Side-chain replacements in a minibinder for Campylobacter pinnipediorum beta-lactamase

The target was the beta-lactamase of Campylobacter pinnipediorum.

Target sequence: MKFFYFLFFILLSLFANDDELLKEAQNAYKNYDCAKAEKLYKQLANKNNPDAIFTYAWLLEKGECVKRDYAEARKYYELGIKSDDVNVQKLSNYRLGLLLIANRGGDEDESNRVLSLWGTAERLGYFQASLAIGMLYLRGNIVEQNDKLAREYFNRACDNDIKEACTIISNLKIK

Starting binder sequence: MKLLTLSSVPEKERKEVKRDVKEYIKLMNEAVKTNSKESWSKLLKAYVELQDKYDIVIDPPSKGGDTDDFLAYVRRLAR

Folding the sequences together gives this model.
């Protein structure tokens, strides 16, 4: 009788703690309690919490509240690109691409992944990536230079409220 | 061009944000005018550095929030 209540209470506590721990991590960060924020975000990220995976990766990338560590940030963004959470997936693809194009967080040049990562972010509705891909095609380094493809990506970005892309199209002589 | 909303940035860093955005706009104007590999390489590098520099906090999106706009989402959660 008491044994059943005790087991049931333990199970309920475990379930409720993840949502409360996430709020606690957010509050710790807002209040500059960086040791607590780092501990809780890392703990939740390692329990596969989607928002914590992205947030911890982002904190490591920025060096905000935690010591900057591009290699560790890349590790958690790699988890984020596999997430079922669409927002975490698209944002992780975008930010991982930023790390790789800057050759941060690894020993090898993996910039050849950037187009695929940003292409996935765009397909998931992150049109800032469309602007970035357009610039890749005009630079012509990790992809062969291509004015037509660049224009297509800038048009998609502009049509989706990325005002910078509209400015680029209006002033660029590629038509 | 508005790359960022300045209201999403902590007030102590708004001068640096304004300077960085001004430099980015200058590089963008040069790139569209010259349309050269070098000018686009400079712009993309500045773009990456701009995206790296900002001190933004991410929380889970609220119900029905603006999850498609990364900067609006981050600013809302940083409040």
């Amino acid at each position: 009788m008491k044994f059943f209540y005790f087991l049931f209470f333990i199970l309920l506590s475990l379930f409720a703690n993840d949502d409360e721990l996430l709020k606690e991590a957010q509050n710790a960060y807002k209040n500059y309690d960086c040791a607590k924020a780092e501990k809780l975000y890392k703990q939740l990220a390692n329990k596969n919490n989607p928002d914590a995976i992205f947030t911890y990766a982002w904190l490591l990338e920025k060096g905000e509240c935690v010591k900057r560590d591009y290699a560790e940030a890349r590790k958690y963004y790699e988890l984020g690109i596999k997430s079922d959470d669409v927002n975490v997936q698209k944002l992780s693809n975008y930010r991982l691409g930023l790390l790789l194009i800057a050759n941060r967080g690894g020993d090898e040049d993996e910039s050849n992944r950037v187009l695929s990562l940003w292409g996935t972010a765009e397909r998931l509705g992150y049109f800032q990536a469309s602007l970035a891909i357009g610039m890749l095609y005009l630079r012509g380094n990790i992809v062969e230079q291509n004015d037509k493809l660049a224009r297509e990506y800038f048009n998609r970005a502009c049509d989706n409220d990325i005002k910078e892309a509209c400015t680029i199209i209006s002033n660029l002589k590629i038509k | 061009m508005k790359l960022l909303t300045l209201s999403s940035v902590p007030e102590k860093e708004r001068k640096e944000v304004k300077r960085d955005v001004k430099e980015y706009i200058k590089l963008m104007n040069e790139a569209v005018k010259t349309n050269s590999k070098e000018s686009w390489s400079k712009l993309l590098k500045a773009y990456v550095e701009l995206q790296d520099k900002y001190d933004i906090v991410i929380d889970p999106p609220s119900k029905g929030g603006d999850t498609d706009d990364f900067l609006a989402y981050v600013r809302r959660l940083a409040r």

All structures and binding effects described here were predicted by computation; none was measured.

Round 1. The binder variant N35S/S41D was compared with the starting sequence, and its predicted binding was worse. Asn35, in a binder loop, had rested against target Leu172, which the shorter serine scarcely reached. Asp41, in helix 2, added a salt bridge to target Arg139, but the binder shifted and its Trp40 lost target Ile168. The lost packing may have outweighed the new charge pairing, and the starting design remained the parent sequence.

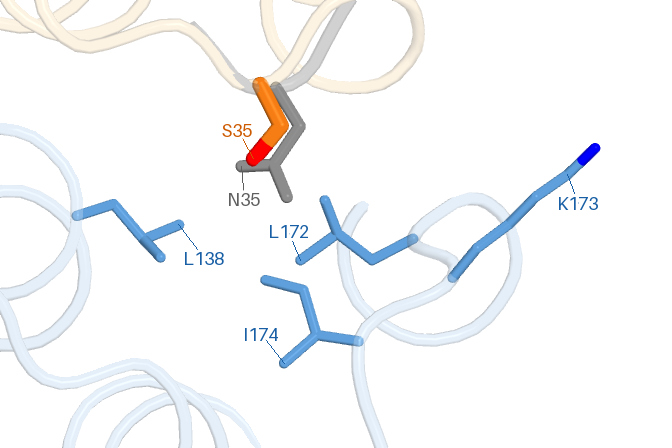
N35S beside target Leu172 and Ile174, with the old side chain gray, the new one orange and target residues blue. The close-ups each come from a single predicted structure, whose polar contacts are dashed; the text counts only contacts that most of the models share.

Round 2. The W40Y/T67Q variant was predicted to bind far worse and was dropped. Trp40, in helix 2, had lain against target Met135, Leu138, Arg139, Ile168 and Leu172, whereas loop residue Thr67 had no steady partner. No reliable complex emerged. Tyrosine probably could not cover the patch spanned by the indole, though the two replacements were not separated.

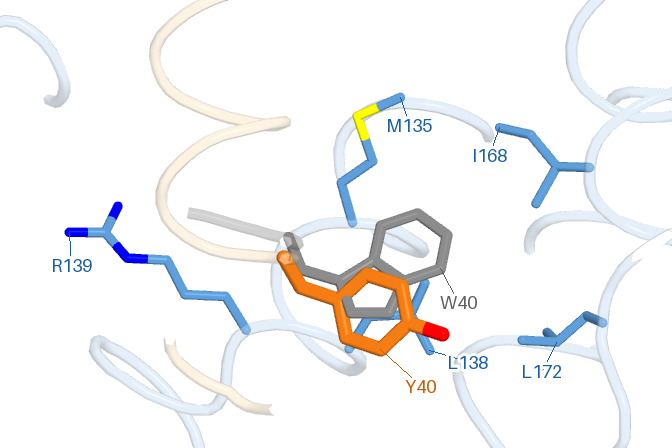
W40Y with target Met135, Leu138, Arg139, Ile168 and Leu172.

Round 3. The D52W/I58Q change was about neutral for predicted binding and was not kept. Asp52, in helix 2, had paired with target Arg104 while sitting near the like charge of Glu61. Tryptophan instead packed against both, reached target Arg68 and hydrogen-bonded to the Glu61 backbone as the binder shifted, plausibly an even trade. Binder position 58 made no lasting contact either way.

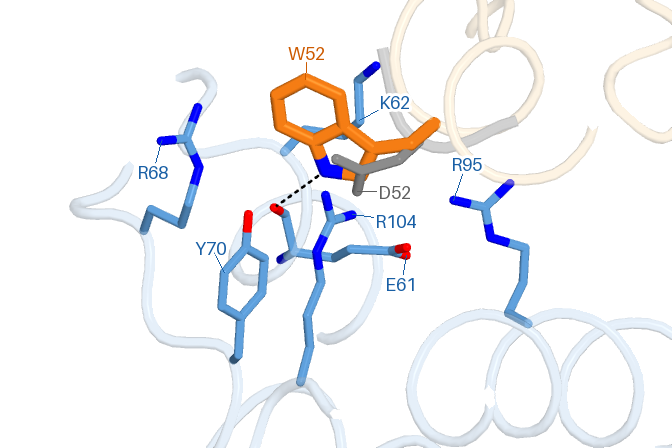
D52W with target Glu61, Lys62, Arg68 and Arg104.

Round 4. V48L/D59A was set against the parent sequence, and its modelled binding was far worse. Val48, in helix 2, had fitted against target Leu98 and Ile101, while loop residue Asp59 had no regular contact. The discarded variant could not be placed with confidence, so crowding by the longer leucine was only a possible explanation.

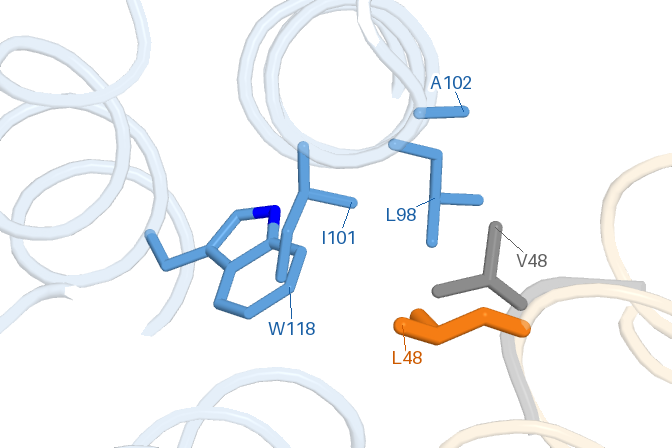
V48L with target Leu98, Ile101, Ala102 and Trp118.

Round 5. The W40L/D59L variant was computed to bind far worse, leaving the parent sequence unchanged. It had no convincing bound arrangement. Leucine kept position 40 hydrophobic but offered much less surface to target Met135, Leu138 and Ile168. Together with round 2, this suggested that the size and shape of tryptophan mattered, although D59L could have contributed.

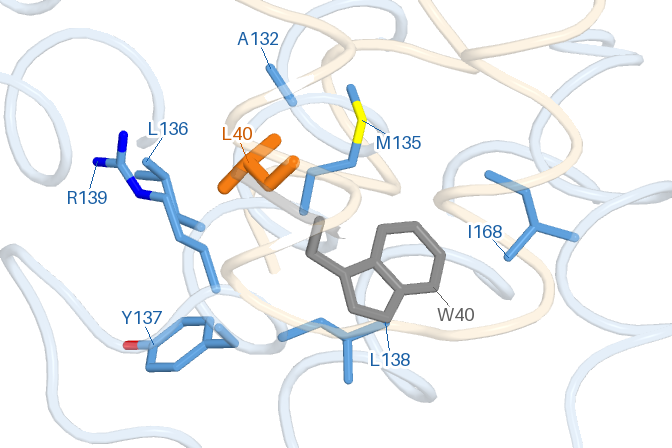
W40L laid onto the earlier design's pose, with target Met135, Leu138, Arg139 and Ile168.

Round 6. The Y24D/Q51E change severely hurt predicted binding and was rejected. Tyr24, in helix 1, had packed against target Glu164 and hydrogen-bonded to it. Gln51, in helix 2, had hydrogen-bonded to target Tyr94 and touched Leu98. The variant gave no dependable structure, but an acid facing Glu164 and another beside a leucine were both plausible liabilities.

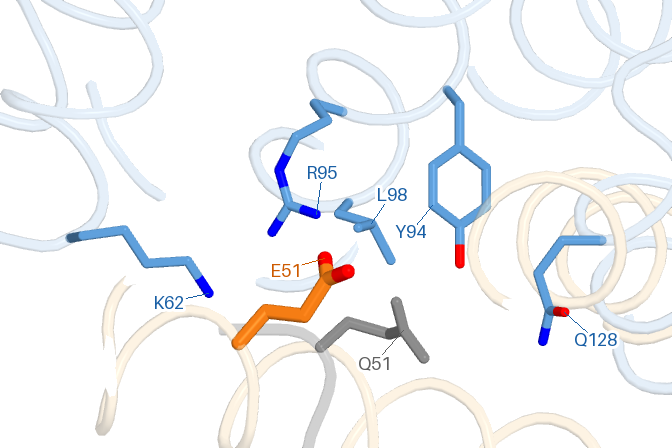
Q51E laid onto the earlier design's pose, with target Tyr94, Arg95 and Leu98.

Round 7. L44F/Y54T was weighed against the parent sequence, and its predicted binding was equivalent. In helix 2, Phe44 kept the leucine's contacts with target Ile101, Met135 and Arg139 and added Trp118 and Leu136, while binder Ser41 lost Arg139. Loop position 54 held target Lys62 through its backbone, which threonine did too. The extra packing brought no evident net gain, and neither replacement was retained.

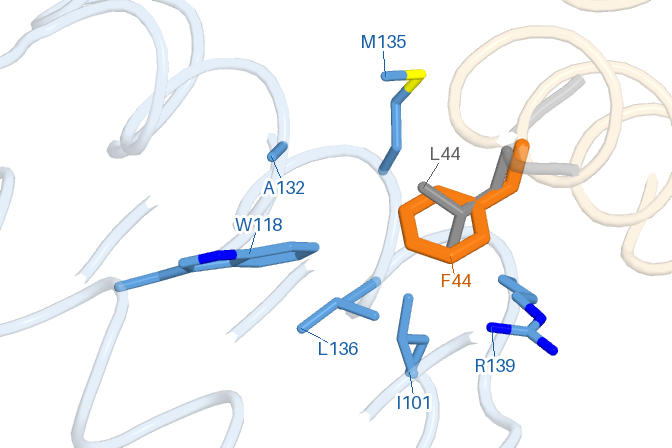
L44F with target Ile101, Trp118, Met135, Leu136 and Arg139.

Round 8. The K37S/L43N variant was predicted to bind much more weakly and was set aside. In helix 2, Lys37 had only grazed target Arg139, whereas Leu43 had packed against Met135. With no trustworthy complex to inspect, the likelier cause was a polar amide placed against the methionine, though this was not isolated.

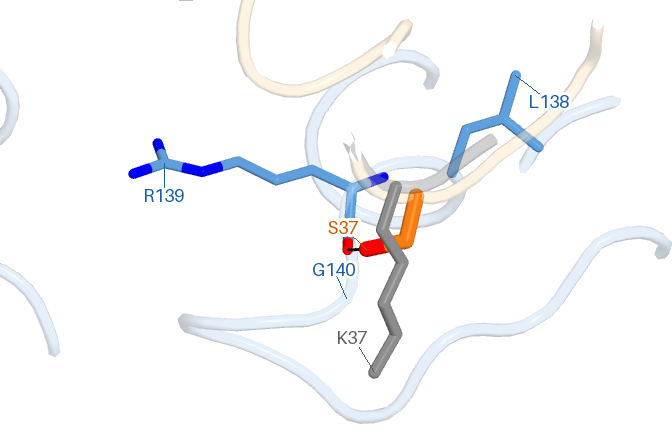
K37S with target Leu138, Arg139 and Gly140.

Round 9. The M1H/V32H change greatly harmed modelled binding and went no further. The binder's terminal Met1 had no stable contact, but Val32, in helix 1, had nestled against target Ile168, Asn171 and Leu172. The variant's placement was uncertain; a bulkier, more polar histidine may have suited that site poorly.

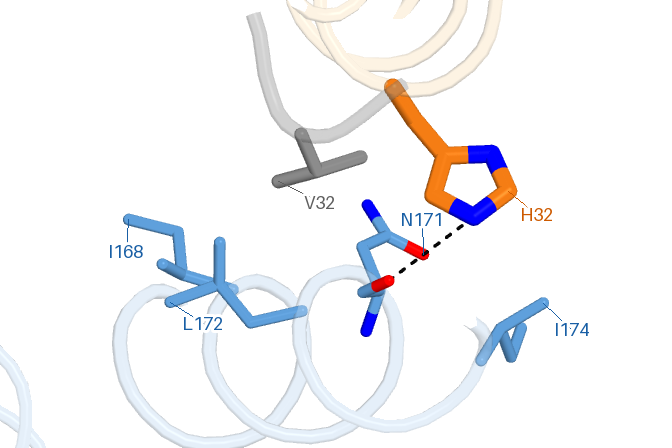
V32H with target Ile168, Asn171, Leu172 and Ile174.

Round 10. L44M/D55M was compared with the parent sequence, and its computed binding was worse. Met44 reached target Trp118 and Leu136 but gave up Ile101 and Arg139. In the loop, Met55 replaced an aspartate near target Glu64 and packed against Trp58 and Lys62. That looked favorable locally, but the binder moved and its Tyr24 lost target Glu164, which may have cost more. Both replacements were dropped.

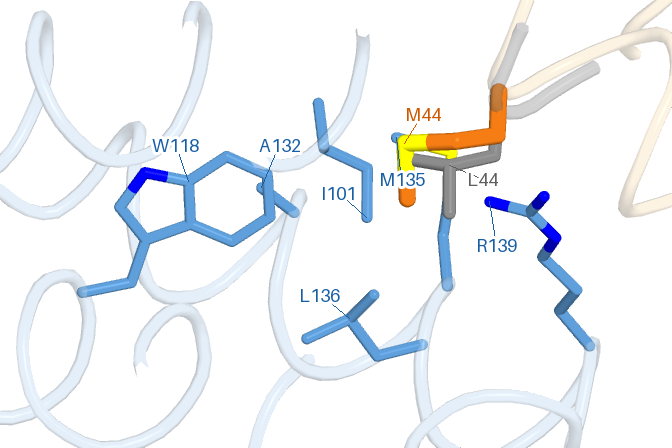
L44M with target Ile101, Trp118, Met135, Leu136 and Arg139.

Round 11. The D55P/D59R variant was predicted to bind better and became the parent sequence. Pro55 only brushed target Trp58 and Lys62, and Arg59 only brushed target Tyr126, so new contacts explained little. Removing the charge near target Glu64, or stiffening the loop with proline, may have helped. Charge removal had not sufficed in round 10, however, and neither replacement was tested alone.

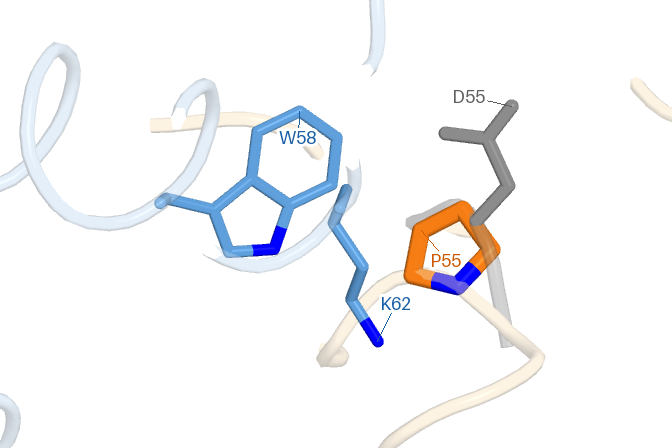
D55P with target Trp58 and Lys62, the old binder laid onto the new pose.

Round 12. The V32A/T67S change was roughly neutral for predicted binding and was not carried forward. Ala32 lost target Ile168 but kept Asn171 and made a main-chain hydrogen bond with Lys173. Binder Met28 and Trp40 picked up target Thr167 and Phe154, respectively, perhaps compensating for the smaller side chain. Position 67 still had no steady partner.

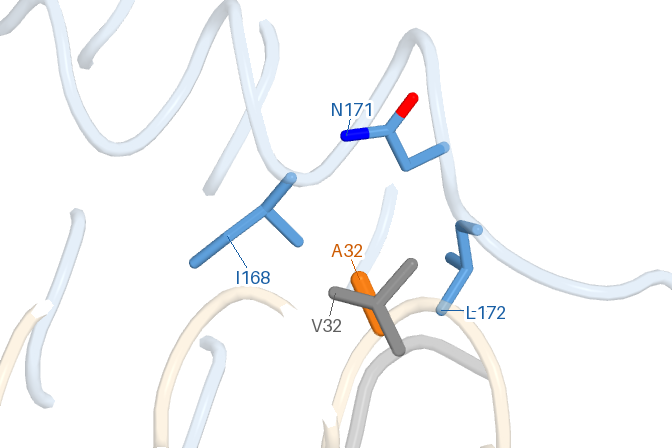
V32A with target Ile168, Asn171 and Leu172.

Round 13. G65P/D68Q was set against the parent sequence, and its predicted binding was far better. Neither loop position had engaged the target consistently before. Pro65 now packed against target Leu91 and Tyr126, while Gln68 lay against Tyr126 and hydrogen-bonded to the target backbone at Gly125 and Phe127. Nearby, binder Ser62 and Asp69 gained target Asn87 and Ile162. Proline probably ordered the loop, and glutamine offered hydrogen-bond donors that aspartate lacks. The pair shared the credit and entered the parent sequence.

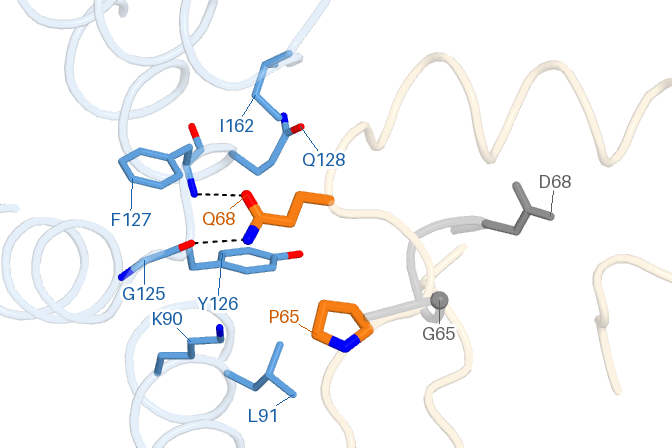
G65P/D68Q with target Leu91, Gly125, Tyr126 and Phe127, the old binder laid onto the new pose.

Round 14. The V32A/D66N variant was expected to bind far worse and was discarded. Ala32 again lost target Ile168, and Asn66, at a previously unengaged loop position, just skimmed target Tyr126. Binder Tyr24 also lost target Glu164, and Pro55 its packing against target Lys62. Round 12 had tolerated V32A, which cast suspicion on D66N, but the parent sequence had since changed and the local contacts gave no clear reason.

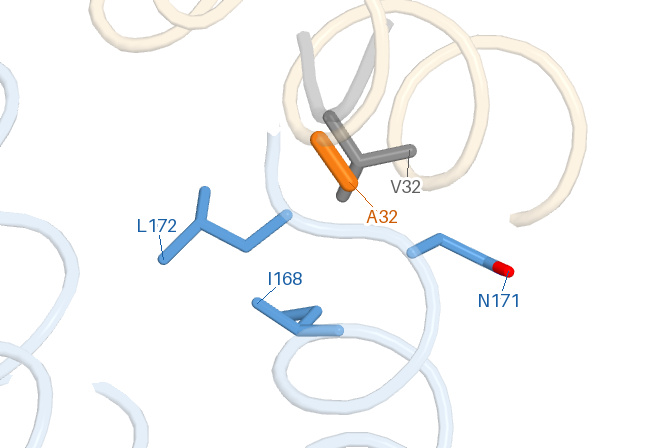
V32A beside target Ile168, Asn171 and Leu172.

Round 15. The K33L/W40M change sharply reduced predicted binding and was not adopted. Lys33, in helix 1, had hardly met target Lys173, while Trp40 had covered target Met135, Leu138, Arg139 and Ile168. No credible complex was obtained. Flexible methionine, like tyrosine and leucine, apparently could not stand in for the broad indole, although each had come with a second replacement.

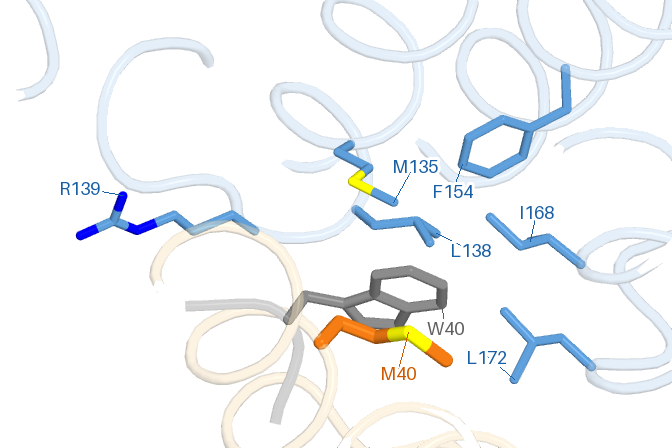
W40M with target Met135, Leu138, Arg139 and Ile168.

The best design was that of round 13, carrying D55P/D59R/G65P/D68Q. It was predicted to bind far better than the start, with a confidently modelled interface.

Final binder sequence: MKLLTLSSVPEKERKEVKRDVKEYIKLMNEAVKTNSKESWSKLLKAYVELQDKYPIVIRPPSKGPDTQDFLAYVRRLAR

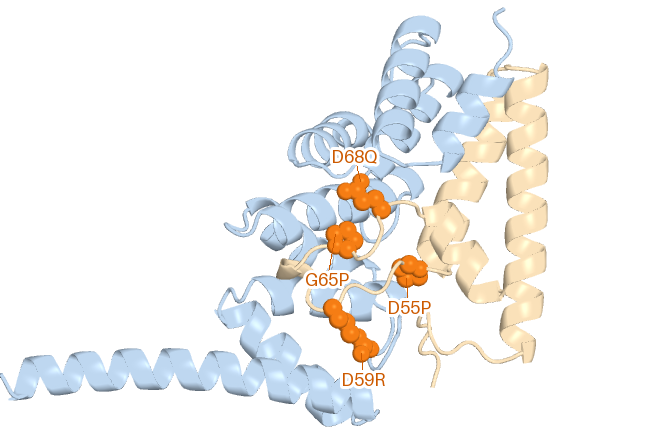
The whole final complex, with the target pale blue, the binder pale orange and side chains that differ from the start as orange spheres.

The predictions favored a hydrophobic helical face against target Ile101, Met135, Leu138 and Ile168, built from binder Trp40, Leu43, Leu44 and Val48, with Met28 and a small nonpolar residue at 32, most safely valine. Around it they retained neutral hydrogen-bonding side chains: Tyr24 to target Glu164, Tyr47 to target Tyr94 and Gln128, and Gln51 to Tyr94. Phenylalanine at 44 and tryptophan at 52 were accommodated without evident gain.

The predicted gains came from the loop after helix 2. There the favored design had Pro55 against target Trp58 and Lys62, Pro65 against target Leu91 and Tyr126, and Gln68 bonding to the target backbone, with Arg59 carried along in no clear role. Because replacements always came in pairs, the cautions were less certain, but the predictions argued against shrinking Trp40, enlarging Val48, putting polar residues at 32 or 43, or introducing acids at 24 and 51. Nor did they favor removing loop acids indiscriminately, and Asp66 appeared safer left in place.